Student: The target is the GRASP-type PDZ domain of Saccharomyces cerevisiae GRASP65 homolog protein 1.

Target sequence: SGLRIVWVDEMQFQLQSFFDYIVGFNDDPVPVVSNQHGFSYPDYRRITSIFNEHCGRTLKVNIWSAKGGTFRDEYISIISKESDDLDDVSLNHDERRPSSGEAHQFQALGFKVQWTPL

Starting minibinder: SRLRRRLRFLRSKMQIIAELAQELGLFPEYMRKAAEALKKYLGSPPEVKFENGRISFKMTKEHIRKFEKNARELMRELFELIRELAAIIRARQ

Co-folded model of the target and the binder:
Amino acid sequence: SGLRIVWVDEMQFQLQSFFDYIVGFNDDPVPVVSNQHGFSYPDYRRITSIFNEHCGRTLKVNIWSAKGGTFRDEYISIISKESDDLDDVSLNHDERRPSSGEAHQFQALGFKVQWTPL
Amino acid sequence: SRLRRRLRFLRSKMQIIAELAQELGLFPEYMRKAAEALKKYLGSPPEVKFENGRISFKMTKEHIRKFEKNARELMRELFELIRELAAIIRARQ
């Protein structure tokens, strides 16, 4: 399983939607939690913690691409809300909508993900 | 706004370049390459600072006007610099 990139901003050249999957951060697998039935899904609280630790800095993201079945590393900048003079940068958006696998916390970074079995 | 989002992406790309270049000992070379790309698409070099590990820059109204016109091509060139730096990291591992 991985966080499949399902949308990219027009200015996001580092990722290809539908071909790229996030499989780790800083060479550690995407953190997961299991429900009582053994199904695993992303630990978004821990992912948010990783992003906060890299706030205002660059985070290494491990990518697997279905285009050729290859691994690579991409580097993304985690933008701090307090350092943005023109706009607030938030990893969160509208909280009214339940985010069951939708990548609301990545949209400010220029992409959306969906938890996908590999 | 659209402009503000694009300016965030510009700062983001510059941040990545600065951090990776510093890690690799290539900061002067890659910041010069980034500045050349900025000059090419903004018409003149904006003031860019990398202080306390963070990129900031000042852009004139003319820089903003040209950025709105040339944002995609500028971002593509900055992405190519990031790709070069990432390849160097991988080669040193």

Every structure and shift in binding here is computed, not measured.

In the binder, Ile16 on helix 1 touches target Thr58, Tyr75, Ile76 and Ser77, while Arg72 on helix 3 contacts target Glu10 and Met11. With I16T and R72F, is predicted binding tightened or loosened?

Tutor: Probably loosened, so the start remains the incumbent. The mutant cannot be placed reliably on the target, leaving no contacts to explain why.

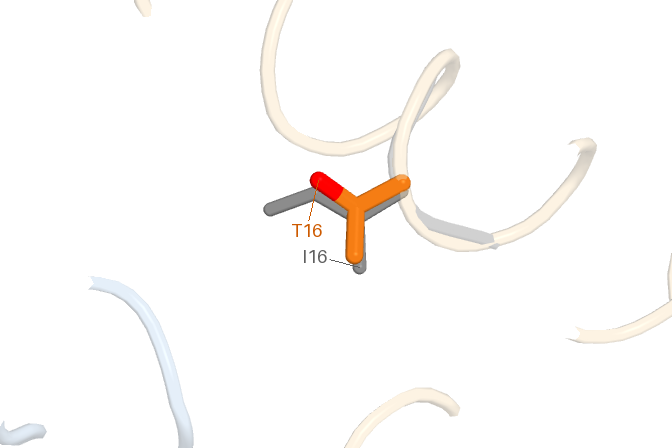
I16T, with the old binder overlaid on the new pose and no target residue near enough to draw; close-ups show old side chains gray, new ones orange and target residues blue. Dashes in these pictures mark polar contacts in a single prediction; the text counts only contacts that most of the models share.

Student: If R72F alone were made, giving up arginine's hydrogen bond to the target's Glu10 backbone, would the binder lose grip?

Tutor: No, its predicted grip stays about the same, and the incumbent stands. Phe72 rests against target Met11 and Phe13, perhaps offsetting the lost bond with nonpolar contact.

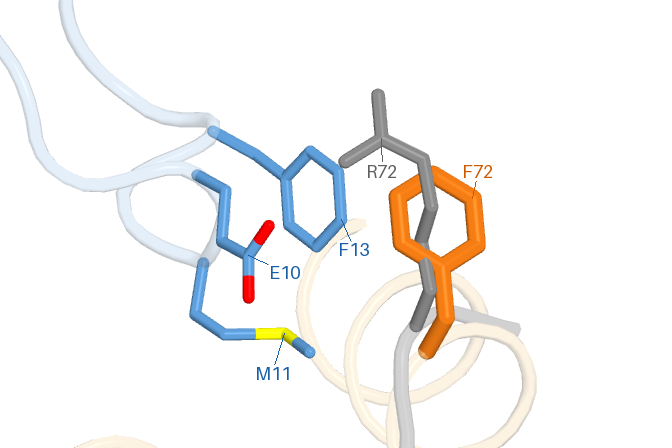
R72F beside target Glu10, Met11 and Phe13.

Student: Binder Arg11, on helix 1, hydrogen-bonds to the target's Ser83 backbone. How would binding shift with R11K and R72Y?

Tutor: It is predicted to strengthen, and both changes carry forward. Lys11 touches target Ile79 and forms a salt bridge with Asp85, while Tyr72 lies against target Met11 and Phe13. Either the charge pairing or the ring's packing could be responsible.

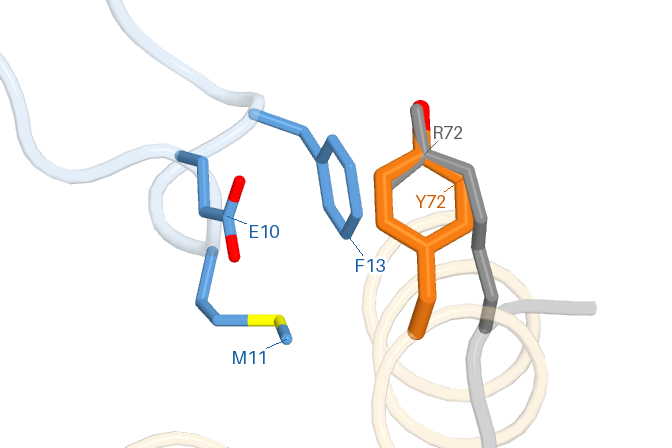
R72Y beside target Glu10, Met11 and Phe13.

Student: True or false: Y72F, removing the hydroxyl from that ring, would outperform the incumbent.

Tutor: False, it is predicted to underperform, so Tyr72 stays. Phe72 touches the same target residues, but the binder shifts and its Lys13 loses a hydrogen bond to the target's Met11 backbone. The hydroxyl may help set the pose, though it has no evident bonding partner.

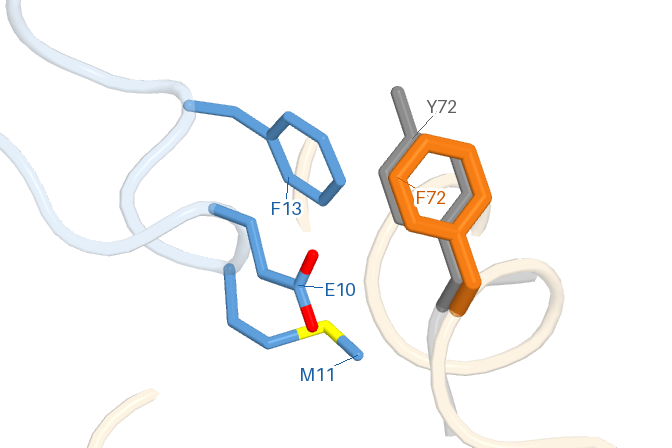
Y72F near target Glu10, Met11 and Phe13.

Student: Does Y72F strengthen binding when paired with I16T, which replaces the isoleucine lying against target Thr58 and the Tyr75 to Ser77 strand?

Tutor: No, modelled binding stays about the same, and neither is kept. In a shifted pose, Thr16 touches target Tyr75 and hydrogen-bonds to Ser77. That may repay the cost of Phe72, although threonine showed no such benefit in the first mutant, so context seems to matter.

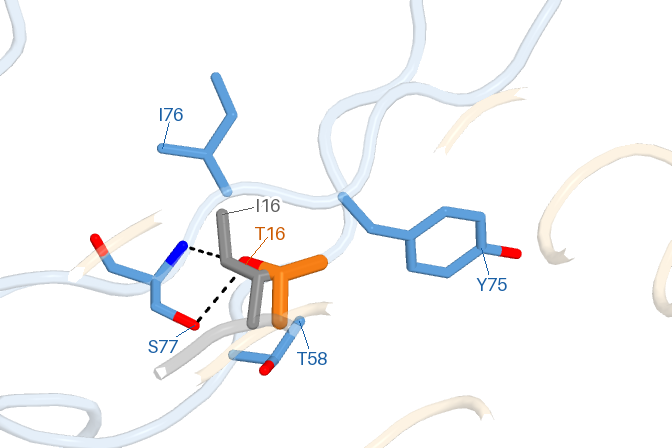
I16T with target Thr58, Tyr75, Ile76 and Ser77.

Student: Binder Lys13, on helix 1, hydrogen-bonds to target Gln12 and the Met11 backbone; binder Glu80, on helix 3, has no lasting contact. Is the K13Y, E80A mutant a stronger binder?

Tutor: Yes, stronger in the prediction, and it becomes the incumbent. Tyr13 hydrogen-bonds to the target backbone at Met11 and Phe13, while Ala80 stays out of contact. Tyrosine's fit to this loop is the likelier cause, but neither change is isolated.

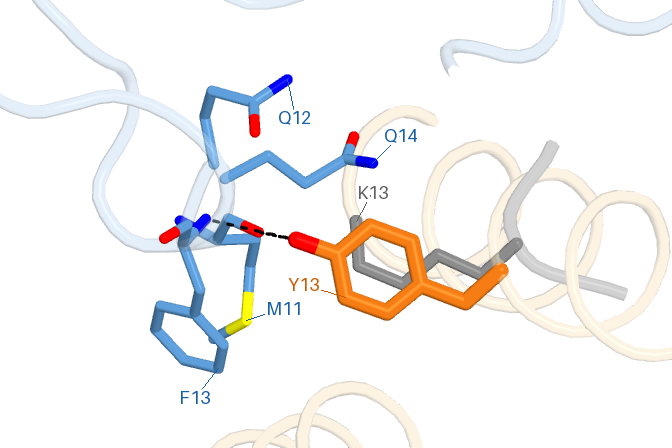
K13Y with target Met11, Gln12, Phe13 and Gln14.

Student: Binder Ser12 grazes target Ser77, and binder Ile89, late in helix 3, leans on target Tyr75. With S12G and I89V, is binding tightened or loosened?

Tutor: Slightly tightened, by the look of the prediction, so both are kept. Gly12 still grazes target Ser77, and Val89 only skims Tyr75. Smaller residues may ease the fit, but the contacts don't explain the gain.

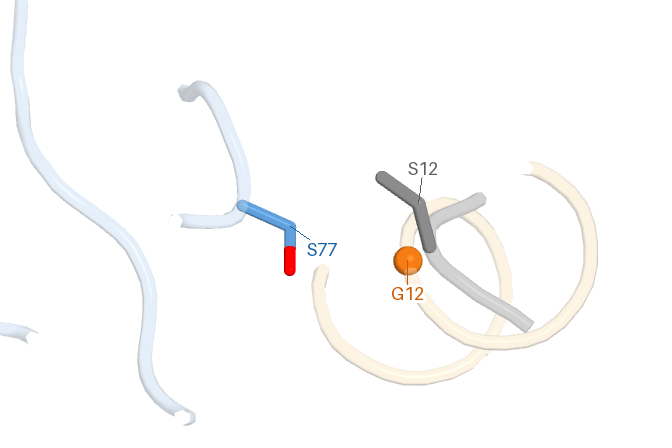
S12G beside target Ser77.

Student: On binder helix 1, Arg4 touches target Leu86, and Gln15 brushes target Gly56, Arg57, Thr58 and Ser77. Would an R4Y, Q15S mutant lose grip?

Tutor: Yes, its grip is expected to loosen, so both are dropped. Tyr4 finds no regular partner, Ser15 scarcely reaches target Ser77 and Ile79, and binder Arg5 loses its bond to the target's Gln107 backbone. Lost reach at either position could contribute.

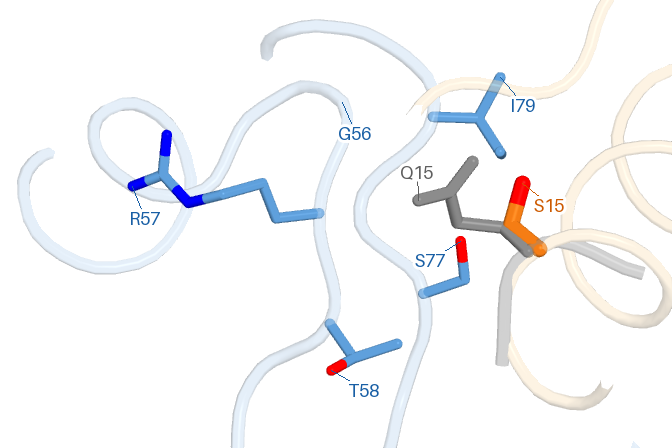
Q15S with target Gly56, Arg57, Thr58, Ser77 and Ile79.

Student: Binder Arg6 forms a salt bridge with target Glu10 and touches Met11; binder Tyr72 covers target Met11 and Phe13. How would binding shift with R6K and Y72T?

Tutor: By prediction, it would hardly shift, and the incumbent stays. Lys6 preserves both contacts, suggesting that either positive side chain serves. Thr72 makes only glancing contact, so a ring there appears dispensable in this pairing.

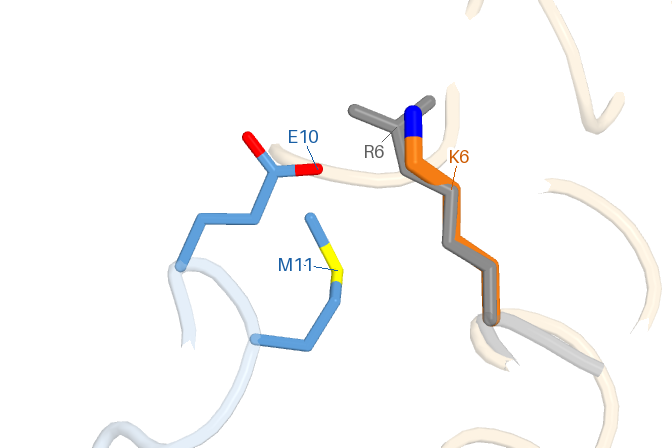
R6K beside target Glu10 and Met11.

Student: True or false: R6Y with Y13K, replacing that same arginine and the tyrosine bonded to the target's Met11 and Phe13 backbone, would outperform the incumbent.

Tutor: False, it is predicted to underperform slightly and is set aside. Tyr6 touches target Asp9 and Met11 but cannot form the salt bridge. Lys13 bonds to target Met11 and Gln12, and touches Phe13 without bonding to its backbone. Either loss might explain the dip.

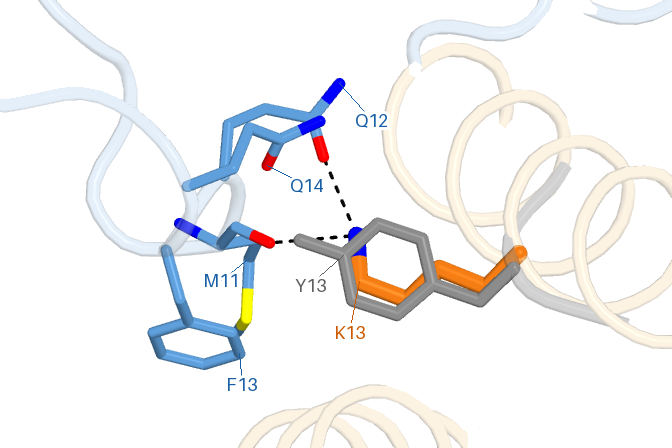
Y13K with target Met11, Gln12, Phe13 and Gln14.

Student: Binder Glu19, on helix 1, lies against target Arg57 and hydrogen-bonds to Thr58's side chain and backbone. Binder Arg54, on strand 2, bonds to the target's Cys55 backbone and touches Gly56, close to the like-charged Arg57. Does E19W with R54Q strengthen binding?

Tutor: No, predicted binding gets far weaker, and neither is kept. The pose moves, Trp19 touches only target Arg57, and Gln54 has no stable contact. Losing the hydrogen bonds at this patch probably matters, though the blame cannot be divided.

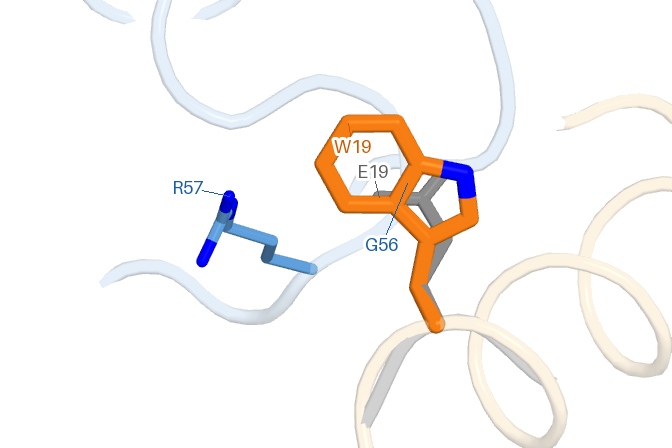
E19W near target Gly56 and Arg57, with the old binder overlaid on the new pose.

Student: Binder Ile16 sits on target Tyr75, Ile76 and Ser77. Is a mutant combining I16M with R54Y, at the arginine bonded to target Cys55, a stronger binder?

Tutor: No, it is computed to be far weaker, so the incumbent holds. Met16 misses target Ile76. Tyr54 touches target Gly56 and bonds to Arg57 instead of Cys55, while binder Glu19 loses its bond to the target's Thr58 backbone. That patch is disturbed again, though flexible methionine may also fit poorly.

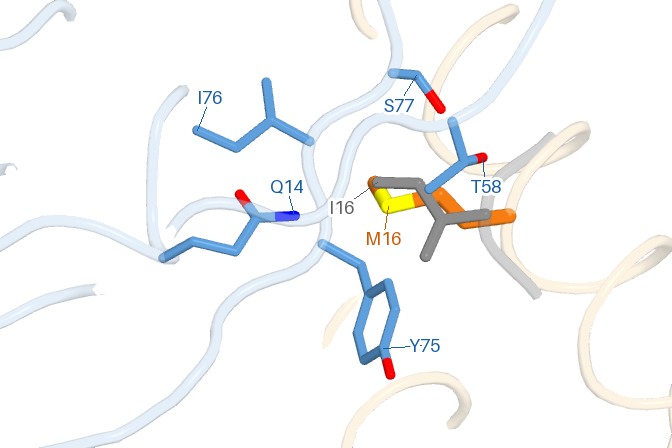
I16M with target Gln14, Thr58, Tyr75, Ile76 and Ser77.

Student: Binder Leu7, on helix 1, has no regular target partner; binder Phe79, on helix 3, meets target Phe13 and Gln14. Would an L7K, F79Q mutant lose grip?

Tutor: No, its modelled grip is about the same, and neither carries forward. Lys7 stays uninvolved. Gln79 still touches target Phe13 and bonds to its backbone, plausibly making up for the missing ring.

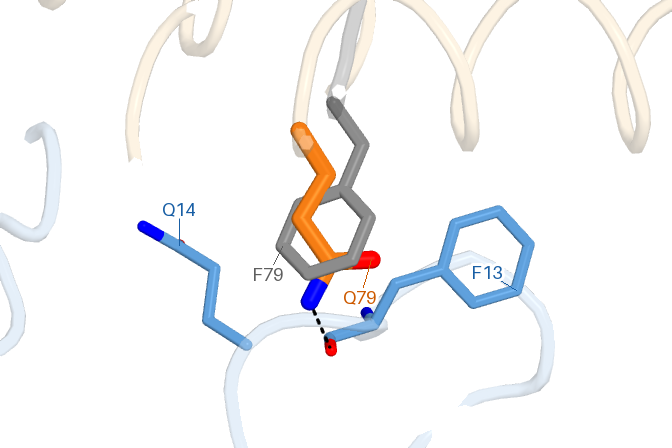
F79Q beside target Phe13 and Gln14.

Student: Binder Tyr13 holds the target loop at Met11 and Phe13, and Ile16 meets the target's Tyr75 to Ser77 strand. How would binding shift with Y13N and I16V?

Tutor: It is predicted to weaken, so the pair is dropped. Asn13 makes no lasting contact, presumably being too short to reach the loop. Val16 keeps target Tyr75 and Ser77 but misses Ile76.

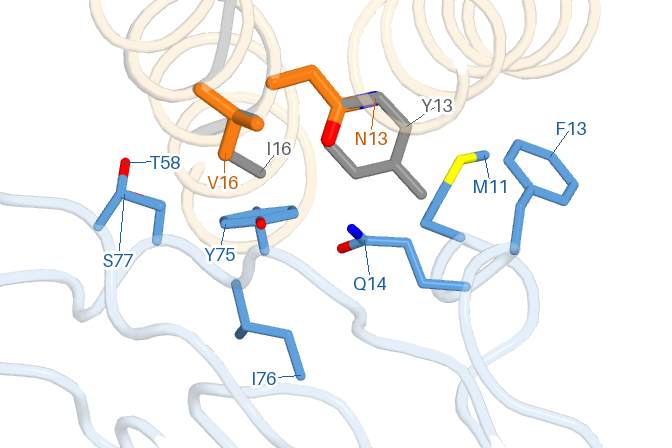
Y13N and I16V with target Met11, Phe13, Tyr75, Ile76, Ser77 and nearby residues.

Student: True or false: I16V alone, against that same strand, would outperform the incumbent.

Tutor: True, it is predicted to outperform it, and the change is kept. Val16 touches target Tyr75, Ile76 and Ser77 just as isoleucine did, so the contacts don't explain the gain; a shorter branched side chain may simply sit more comfortably. This points to Y13N as the liability in the previous pair.

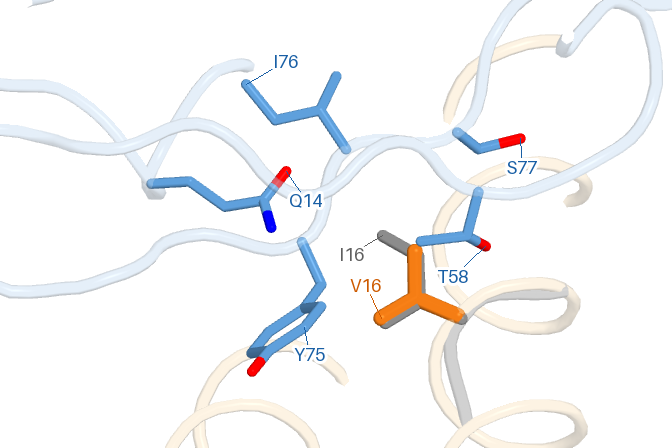
I16V with target Gln14, Thr58, Tyr75, Ile76 and Ser77.

Student: Which design comes out best overall?

Tutor: That last mutant, which is predicted to bind far better than the start, with a confidently modelled interface. It carries R11K, S12G, K13Y, I16V, R72Y, E80A and I89V.

Final sequence: SRLRRRLRFLKGYMQVIAELAQELGLFPEYMRKAAEALKKYLGSPPEVKFENGRISFKMTKEHIRKFEKNAYELMRELFALIRELAAIVRARQ

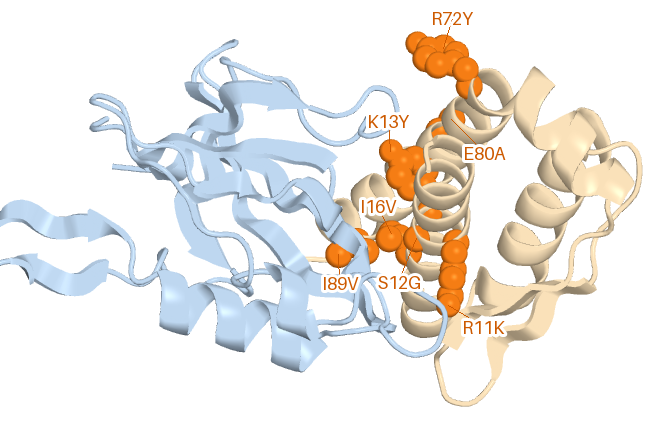
The final complex, with the target pale blue, the binder pale orange and side chains that differ from the start as orange spheres.

Student: What does this target want from a binder?

Tutor: The predictions favor an interface built on helices 1 and 3. Positive side chains at binder positions 2, 5 and 6 pair with target Asp9 and Glu10. Binder Phe9, Tyr72, Met75 and Phe79 cover the loop around target Met11 and Phe13, while binder Tyr13 reaches its backbone. Against the target's Tyr75 to Ser77 strand, compact, branched valine is favored at binder position 16. Binder Glu19 and Arg54 supply hydrogen bonds to the target's Cys55 to Thr58 stretch.

Lysine at binder position 6, threonine at 72 and glutamine at 79 seem tolerated in the pairs tried. The predictions argue against asparagine at 13, phenylalanine in place of Tyr72, and R4Y with Q15S. Above all, they disfavor disturbing Glu19 and Arg54, though both large losses there come from paired changes.